Researcher: An arginine on a helix sits at one edge of this site, which otherwise consists mostly of strands and loops. The target is a bacterial citrate lyase acyl carrier protein, and the binder is a nanobody.

Target: MIGSKGVVMEIQKTASAGTTEKCDCLVTVSTGSGGRTVELKSKVLYEYGDRMVALVHHCLTQMGIQDALVEVEDMGAFDHILVARLQAAVYRSQDKTENIPWGDLLYE

Starting nanobody: QVQLVESGGGLVQAGGSLRLSCAASGSISSFGTAGWYRQAPGKQRELVAAITSFGRTNYADSVKGRFTLSRDNAKNTVYLQMNSLKPEDTAVYYCNVEGVGEYWGQGTQVTVSS

Predicted structure:
């Protein structure tokens, strides 16, 4: 497998990254049920929720992940914090014996 | 620094029950995913059960219906109730908690005799 560009990654186990402190978020990834689902709990849900969900889907697309449930408990995280937590959760969900080329596409 | 303290392991006859506890201490505001893995001699470590901060549980097929995972967020503690134990459940059980980092307990031995 080659990372991000043309690689299909799989969530292999449930994993989490982040905190519920101010300006942070707690992201959990797990196997889905044949697609991608994002569940969001946020203090700014109605005004920014659609944008946060779209950002998660964008990141999953860049990582080549087609089957996932992503649960986000947001306490006002900036976009780059949400992205970093999602990347870390995905990393933790992988079989660590495989090489995963994270490259410039994914930052932690 | 987060420390995990496991308890509740031991020797039990087949058909019996044990309850494992894993208490997290240190500067942690909440658990992300928490759960239990086990490793028998000569085998790979395997997931037994995990529970998310949203309360969703995931169990290994081999323990479904016999083991129940729960969490007490106020005490930062995760519990594994193990019923109808079989000799095949004999292993070292490890607590795992994820948040800012990944944290593992030192393991507690569970031995099920026939």
């Amino acid at each position: 497998m080659i990372g991000s560009k043309g690689v299909v990654m799989e969530i292999q186990k449930t994993a989490s990254a982040g905190t519920t402190e101010k300006c942070d978020c707690l992201v959990t990834v797990s196997t889905g049920s044949g697609g991608r689902t994002v569940e969001l709990k946020s203090k700014v849900l109605y005004e920014y929720g659609d944008r946060m969900v779209a950002l998660v889907h964008h990141c999953l697309t860049q990582m080549g992940i087609q089957d996932a449930l992503v649960e986000v408990e947001d306490m006002g995280a900036f976009d780059h914090i949400l992205v970093a937590r999602l990347q870390a959760a995905v990393y933790r969900s992988q079989d660590k014996t495989e090489n995963i080329p994270w490259g410039d596409l994914l930052y932690e | 620094q987060v420390q995990l303290v496991e308890s509740g392991g031991g020797l039990v006859q087949a058909g019996g029950s044990l309850r494992l506890s894993c208490a997290a201490s240190g500067s942690i505001s909440s658990f992300g995913t928490a759960g239990w893995y086990r490793q028998a001699p000569g085998k790979q470590r395997e997931l037994v059960a995990a529970i998310t901060s949203f309360g969703r549980t995931n169990y290994a097929d081999s323990v479904k219906g016999r083991f129940t995972l729960s969490r007490d967020n106020a005490k930062n503690t995760v519990y594994l109730q193990m019923n109808s134990l079989k000799p095949e459940d004999t292993a070292v059980y490890y607590c795992n908690v994820e948040g800012v980092g990944e944290y593992w307990g030192q393991g507690t031995q569970v031995t099920v005799s026939s």

Modeller: All structures and binding changes here are computed, and none is confirmed by measurement. Numbering is sequential along each chain, rather than by an antibody scheme. Mutated residues are always the binder's, and the partners they touch are the target's.

Researcher: Take N58H with V100L. N58, in CDR2, has no steady contact. V100, in CDR3, rests on T19, and its backbone hydrogen-bonds to G18 and R92. Does the pair strengthen, weaken or preserve binding?

Modeller: Strengthens, by this estimate, and it becomes the baseline. L100 keeps those contacts and H58 grazes T14. Binder Y37 gains a hydrogen bond to target K13, and binder E102 a salt bridge with target R92. Leucine may cover T19 better, but neither mutation can be credited separately.

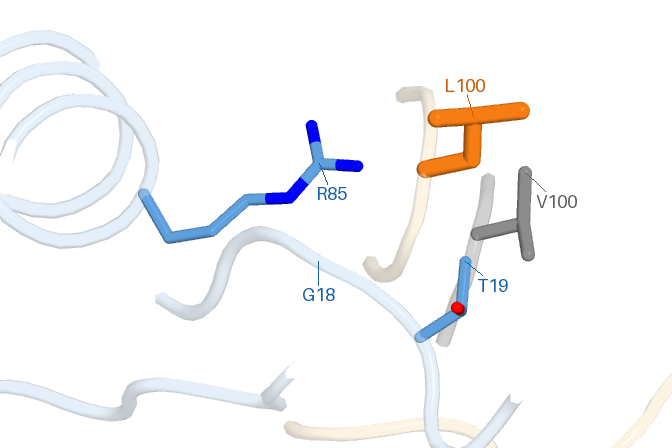
V100L beside target G18, T19 and R85, with the old side chain gray, the new one orange and target residues blue. Only one of the repeated predictions is pictured each time, with dashes for its possible hydrogen bonds; the description keeps to bonds found in a majority of the models.

Researcher: R56, in CDR2, forms salt bridges with E39 and E71 and lies against L69. Give me a call on R56S: keep, cut or indifferent?

Modeller: Cut; predicted binding worsens. Serine hydrogen-bonds to E71, and binder S30 gains a bond to target T20. Those probably fail to repay two lost salt bridges in this design.

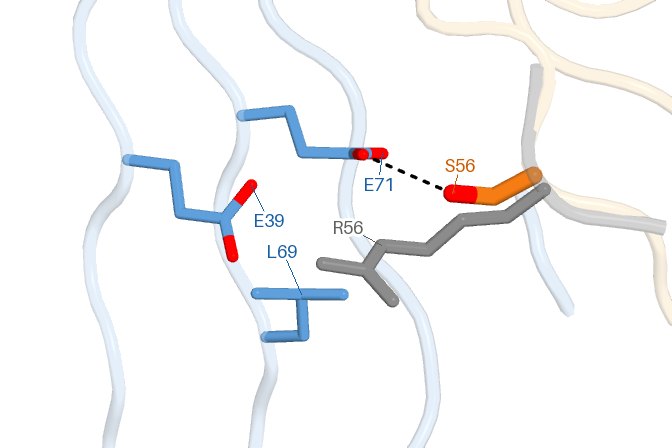
R56S with target E39, L69 and E71.

Researcher: In CDR3, E98 lies against A15 and S16 and hydrogen-bonds to the S16 backbone, while Y103 has no steady partner. Would E98W with Y103K bind more strongly or weakly?

Modeller: Much more weakly, in the prediction, with no reliable placement on the target. Tryptophan may be too bulky beside that strand, though Y103K could also disturb the nanobody.

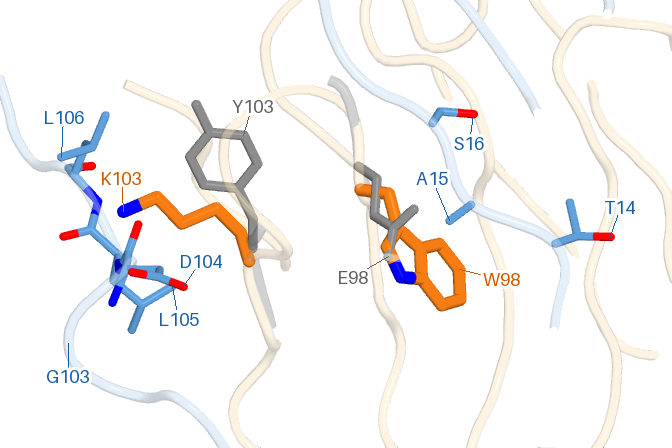
E98W and Y103K overlaid on the baseline pose, near target T14, A15, S16 and residues 103 to 106.

Researcher: G32, in CDR1, only brushes S16 and L26. What is your best estimate for G32M?

Modeller: It greatly weakens predicted binding, leaving the pose uncertain. Glycine probably lets the loop approach the strands where a long side chain has no room, or adopt a bend that methionine resists.

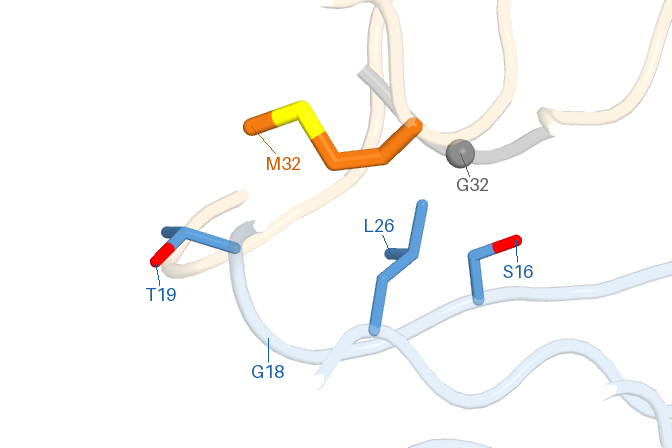
G32M with target S16, G18, T19 and L26.

Researcher: The CDR2 ring of F54 sits against E39, K41, E71 and V72. Keep or cut F54Y?

Modeller: Cut; computed binding worsens. The pose shifts and tyrosine lies against E71 and E73. Binder R56 loses target E39 and L69, and binder L100 leaves target T19. The added hydroxyl seems not to fit where the plain ring sits.

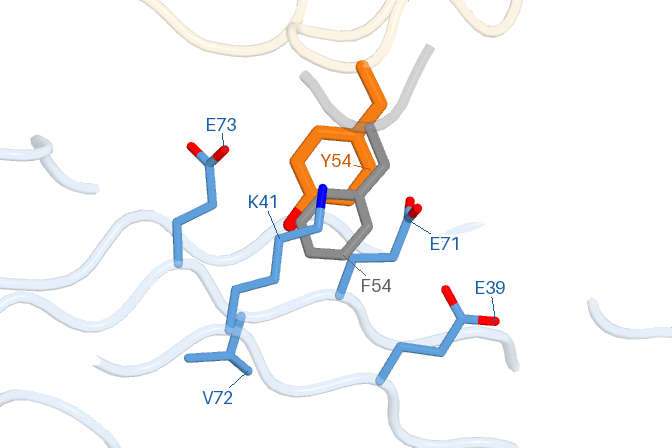
F54Y with target E39, K41, E71, V72 and E73.

Researcher: T57, also in CDR2, has no steady target contact. Is T57I stronger or weaker?

Modeller: Much stronger, as modelled, so it joins the baseline. Isoleucine makes no steady contact either. New hydrogen bonds join binder H58 to target S30, and the backbones of binder G32 and E98 to target T28 and S16, although binder Y37 loses target K13 and E98's packing against S16 goes. The effect looks indirect, perhaps through a better-seated CDR2.

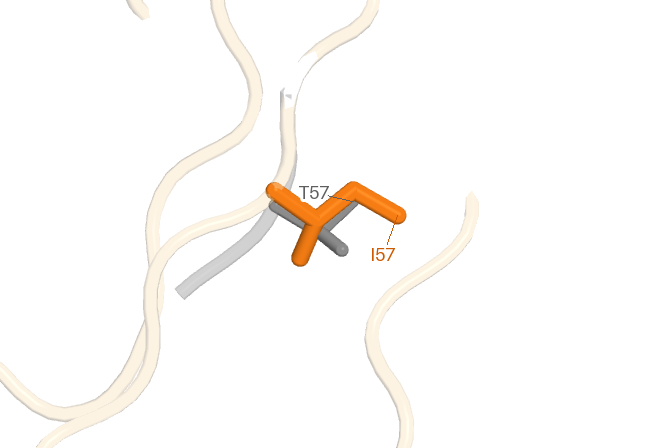
T57I, with no target residue close enough to be drawn.

Researcher: On this baseline, F54 still meets E39, K41, E71 and V72. How do you estimate F54Y here?

Modeller: It weakens binding sharply, by this estimate. Tyrosine touches K41 and E71 and hydrogen-bonds to the E73 backbone. However, binder G32 and T52 lose their bonds to target T28 and E71, and binder H58 leaves target T14. Accommodating the hydroxyl apparently costs more than its bond earns.

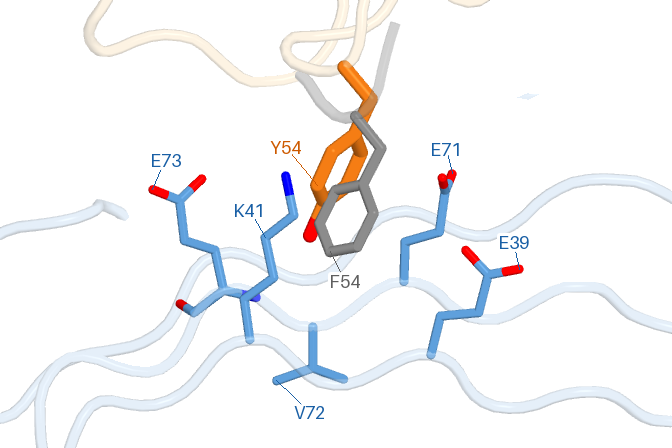
F54Y on the I57 baseline, with target E39, K41, E71, V72 and E73.

Researcher: F31, in CDR1, grazes L26. The backbones of G99 and L100 bond to G18 and R92, and L100 covers T19. What is your call on F31S, G99Y and L100N together?

Modeller: Cut; expected binding falls steeply. S31 makes only light contacts. Y99 reaches T19, T20 and L26 and hydrogen-bonds to T20, while N100 retains G18 and T19. But the pose shifts, both positions lose R92, and backbone bonds to target T28 and S16 disappear. The new side-chain contacts seem a poor trade for that network.

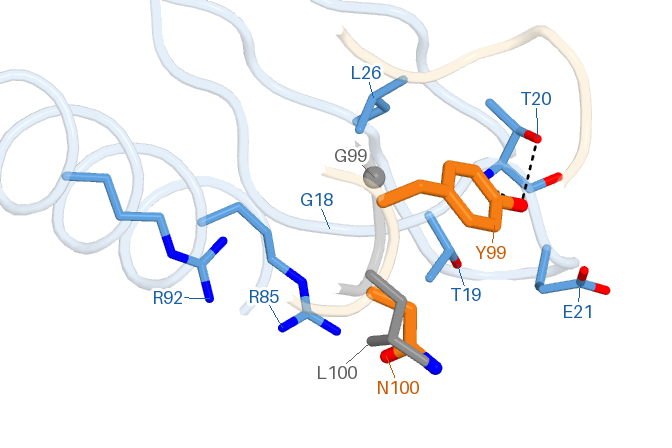
G99Y and L100N with target G18, T19, T20, E21, L26, R85 and R92.

Researcher: T52, in CDR2, nestles against T28 and hydrogen-bonds to E71, and L100 holds G18, T19 and R92. Stronger or weaker with T52Y and L100I?

Modeller: Far weaker, by prediction, and no dependable pose emerges. I suspect tyrosine overfills threonine's space, particularly as position 100 accepts both valine and leucine, but the mutations aren't separated.

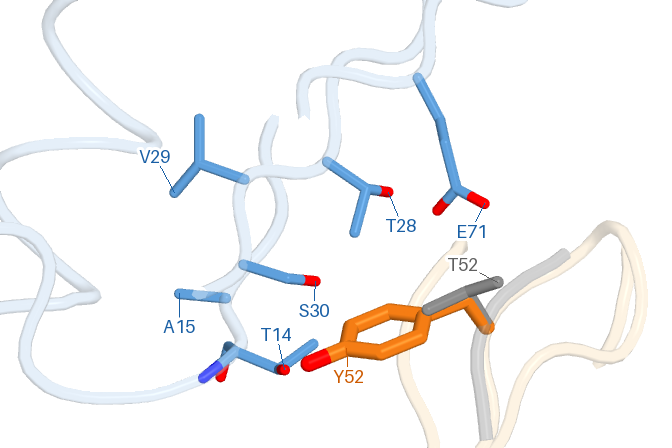
T52Y overlaid on the baseline pose, with target T14, A15, T28, V29, S30 and E71.

Researcher: Could you estimate F31H with G99L? F31 skims L26, and G99 bonds through its backbone to G18 and R92.

Modeller: The estimate is a large weakening. H31 and L99 keep those contacts, yet binder G32 loses its bond to target T28 and binder L100 slips off target T19. Either mutation might subtly reshape its loop; the local contacts don't explain so large a drop.

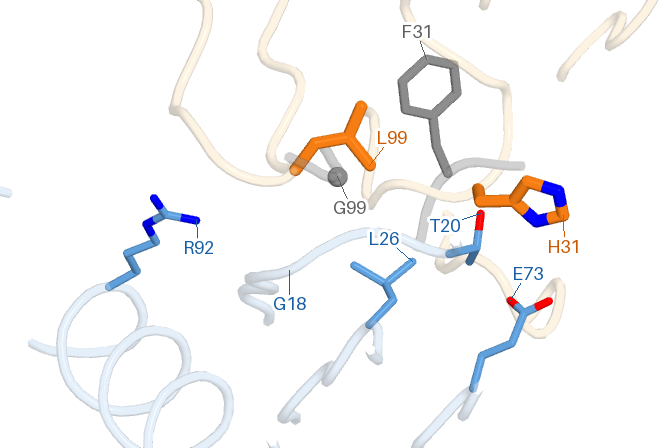
G99L and F31H with target G18, T20, L26, E73 and R92.

Researcher: G32's backbone bonds to T28, and F54 occupies the patch around K41 and E71. Keep or cut G32F with F54I?

Modeller: Cut; modelled binding is much worse. The nanobody docks differently, with F32 against Q87, A88, Y91, I100 and W102, and I54 against D104 and Y107. Bulk at 32 plausibly blocks the original fit, as methionine suggests, although losing the ring at 54 may contribute.

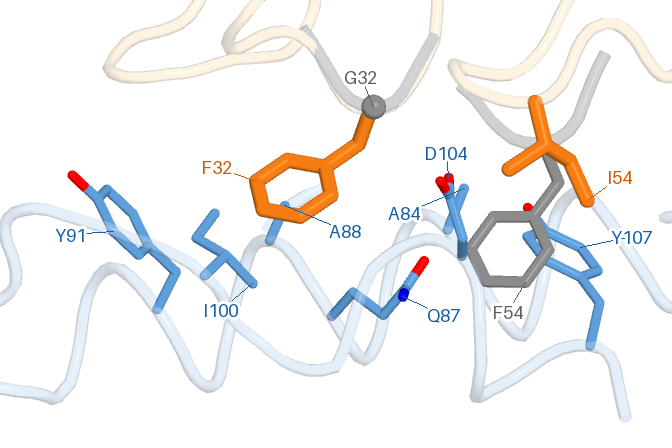
G32F and F54I with the baseline binder overlaid on this design's pose, near target Q87, A88, Y91, I100, D104 and Y107.

Researcher: Would F31L with F54V be stronger or weaker? F31 is lightly in touch with L26, and F54 spans E39, K41, E71 and V72.

Modeller: Predicted to be much weaker. L31 still skims L26, but V54 only brushes K41, E71 and E73. Binder Y37 regains target K13, while binder G32, T52 and H58 each lose a contact. Valine is probably too short to replace the ring, though F31L may share the blame.

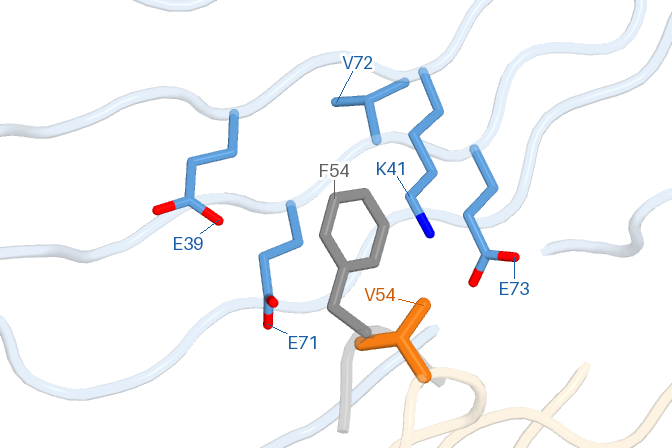
F54V with target E39, K41, E71, V72 and E73.

Researcher: With those same starting contacts, what do you estimate for F31W with F54D?

Modeller: A severe weakening, by this estimate, with no trustworthy docking. Aspartate would remove the ring and put negative charge near target E39 and E71, a likely penalty. Tryptophan could also crowd CDR1.

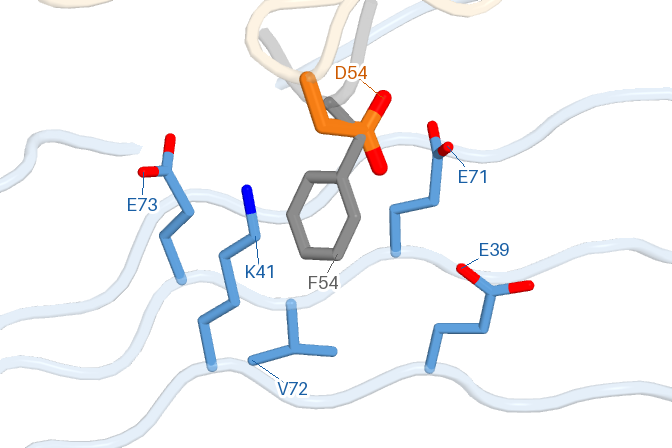
F54D overlaid on the baseline pose, with target E39, K41, E71, V72 and E73.

Researcher: Give me a call on F54K, R56F and G99E. F54 covers its usual patch, R56 pairs with E39 and E71, and G99 bonds to G18 and R92.

Modeller: Cut; computed binding is far worse and the placement is unresolved. Moving the charge and the ring in CDR2 presumably forfeits both the packing and the salt bridges, while glutamate may strain CDR3. No single cause stands out.

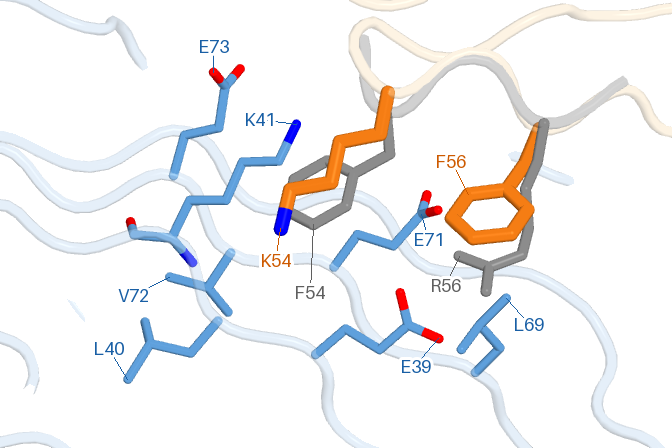
F54K and R56F overlaid on the baseline pose, with target E39, K41, L69, E71, V72 and E73.

Researcher: G101, in CDR3, makes only glancing contact with R92. Stronger or weaker with G101F?

Modeller: Neither; predicted binding is comparable, and the baseline stays. The ring also just grazes R92, so this position probably has room for a side chain but little for it to grip.

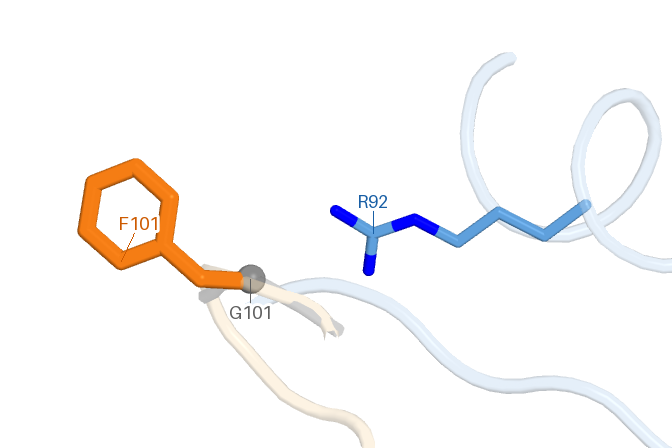
G101F with target R92.

Researcher: T33, in CDR1, touches A15 and hydrogen-bonds to S16 through backbone and side chain. R56 has its two salt bridges and L69, and G101 grazes R92. Your estimate for T33V, R56S and G101E?

Modeller: They strengthen binding, by this estimate, and all three enter the baseline. V33 gives up the hydrogen bonds but fits against T14, A15 and S16. S56 bonds to E71, and E101 only brushes R92. Binder E98 trades a backbone bond for packing against target S16, and binder H58 and E102 each lose a contact. R56S alone hurts an earlier baseline, so valine's fit or glutamate's attraction to R92 may compensate, but neither is isolated.

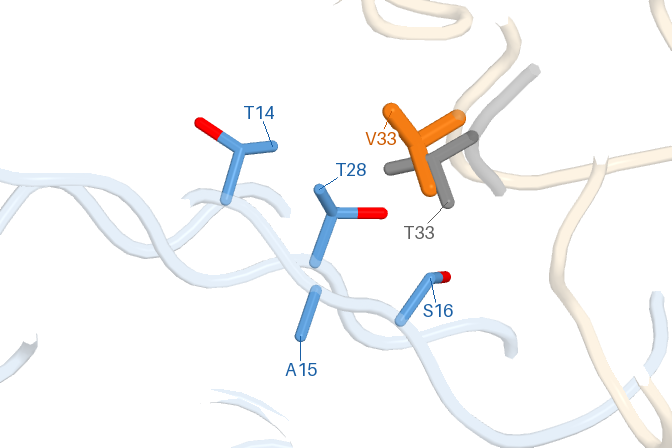
T33V with target T14, A15, S16 and T28.

Researcher: V33 now covers T14 to S16, E98 bonds to the S16 backbone, and L100 holds G18, T19 and R92. Keep or cut V33I, E98G and L100R?

Modeller: Cut; predicted binding drops heavily and the pose changes. I33 meets T14 and T28, G98 hardly reaches T14, and R100 keeps just a bond to the G18 backbone. Removing glutamate's anchor and bringing positive charge toward target R92 could both unseat CDR3.

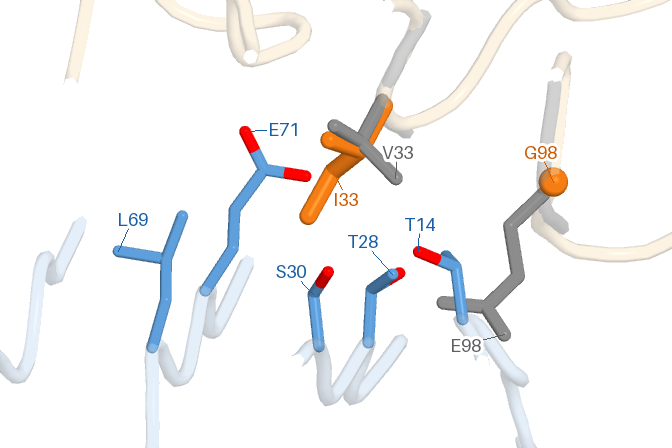
V33I and E98G with the baseline binder overlaid on this design's pose, near target T14, T28, S30, L69 and E71.

Researcher: F54 and G99 keep their partners, the E39, K41, E71 and V72 patch and the G18 and R92 pair. Would F54L with G99N be stronger or weaker?

Modeller: Far weaker, as computed, without a credible pose. Leucine is hydrophobic but lacks the ring's flat face, and asparagine may hinder the close backbone approach. Either could be responsible.

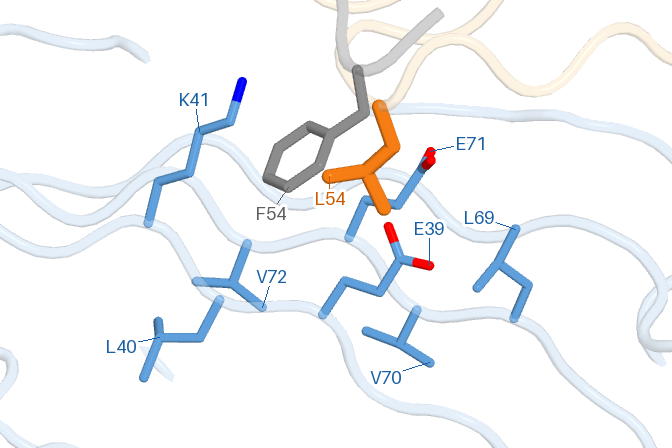
F54L overlaid on the baseline pose, with target E39, K41, L69, E71 and V72.

Researcher: G32 bonds to T28, T52 meets T28 and E71, and L100 sits on T19 while bonding to G18 and R92. What is your estimate for G32S, T52Q and L100Y?

Modeller: Greatly weakened, by this estimate, and the binder finds no settled position. All three add bulk where the loops approach the target closely, so crowding is plausible, though I can't assign it to one.

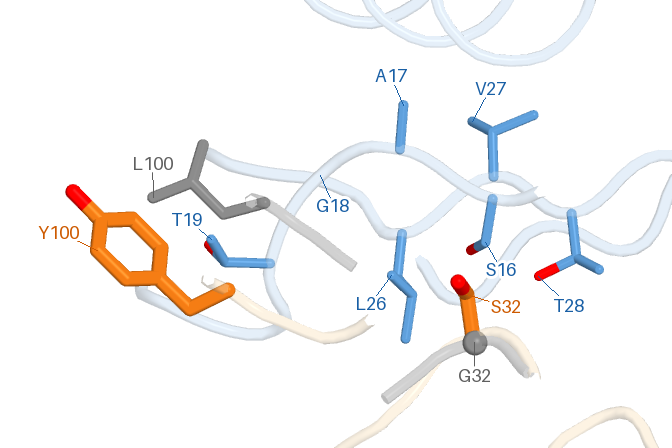
L100Y and G32S overlaid on the baseline pose, with target S16, G18, T19, L26 and T28.

Researcher: Which design comes out best overall?

Modeller: The one carrying T33V, R56S, T57I, N58H, V100L and G101E. It is predicted to bind far better than the start, with a confidently modelled interface.

Final nanobody: QVQLVESGGGLVQAGGSLRLSCAASGSISSFGVAGWYRQAPGKQRELVAAITSFGSIHYADSVKGRFTLSRDNAKNTVYLQMNSLKPEDTAVYYCNVEGLEEYWGQGTQVTVSS

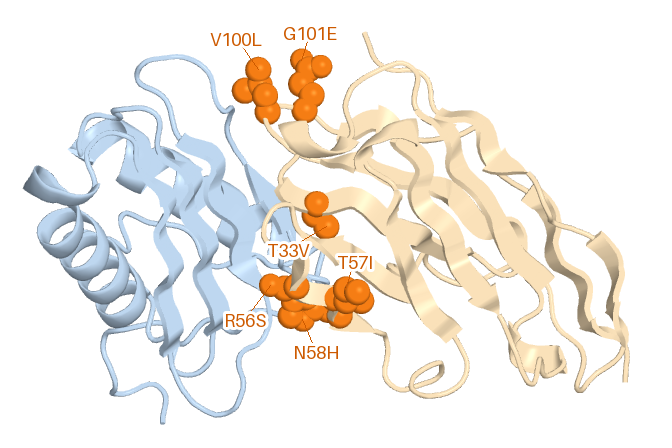
The final complex, with the target pale blue, the binder pale orange and side chains that differ from the start as orange spheres.

Researcher: So what does this target want from a binder?

Modeller: The predictions favor close backbone contact and compact side chains around one aromatic ring. That ring is binder F54, against target E39, K41, E71 and V72; even tyrosine does worse. Beside it, binder T52 and S56 hydrogen-bond to target E71, although arginine beats serine at 56 in the only isolated comparison. Binder H58 bonds to target S30, and isoleucine at 57 helps without touching the target.

Along the target's K13 to S16 stretch, the modelled contacts come from framework Y37 and L47, small nonpolar A50 and V33, and E98 with its hydrogen bond. Glycine is favored at binder 32, against target T28, and at 99, where the backbone joins L100 in holding target G18 and R92. Position 100 suits a moderate aliphatic side chain over target T19, while 101 is permissive.

The predictions argue against bulk at binder 32 and, less certainly because those mutations come in combinations, against enlarging 52 or 99 or replacing F31 or E98. They also disfavor gaining a local contact at the expense of the surrounding backbone hydrogen bonds.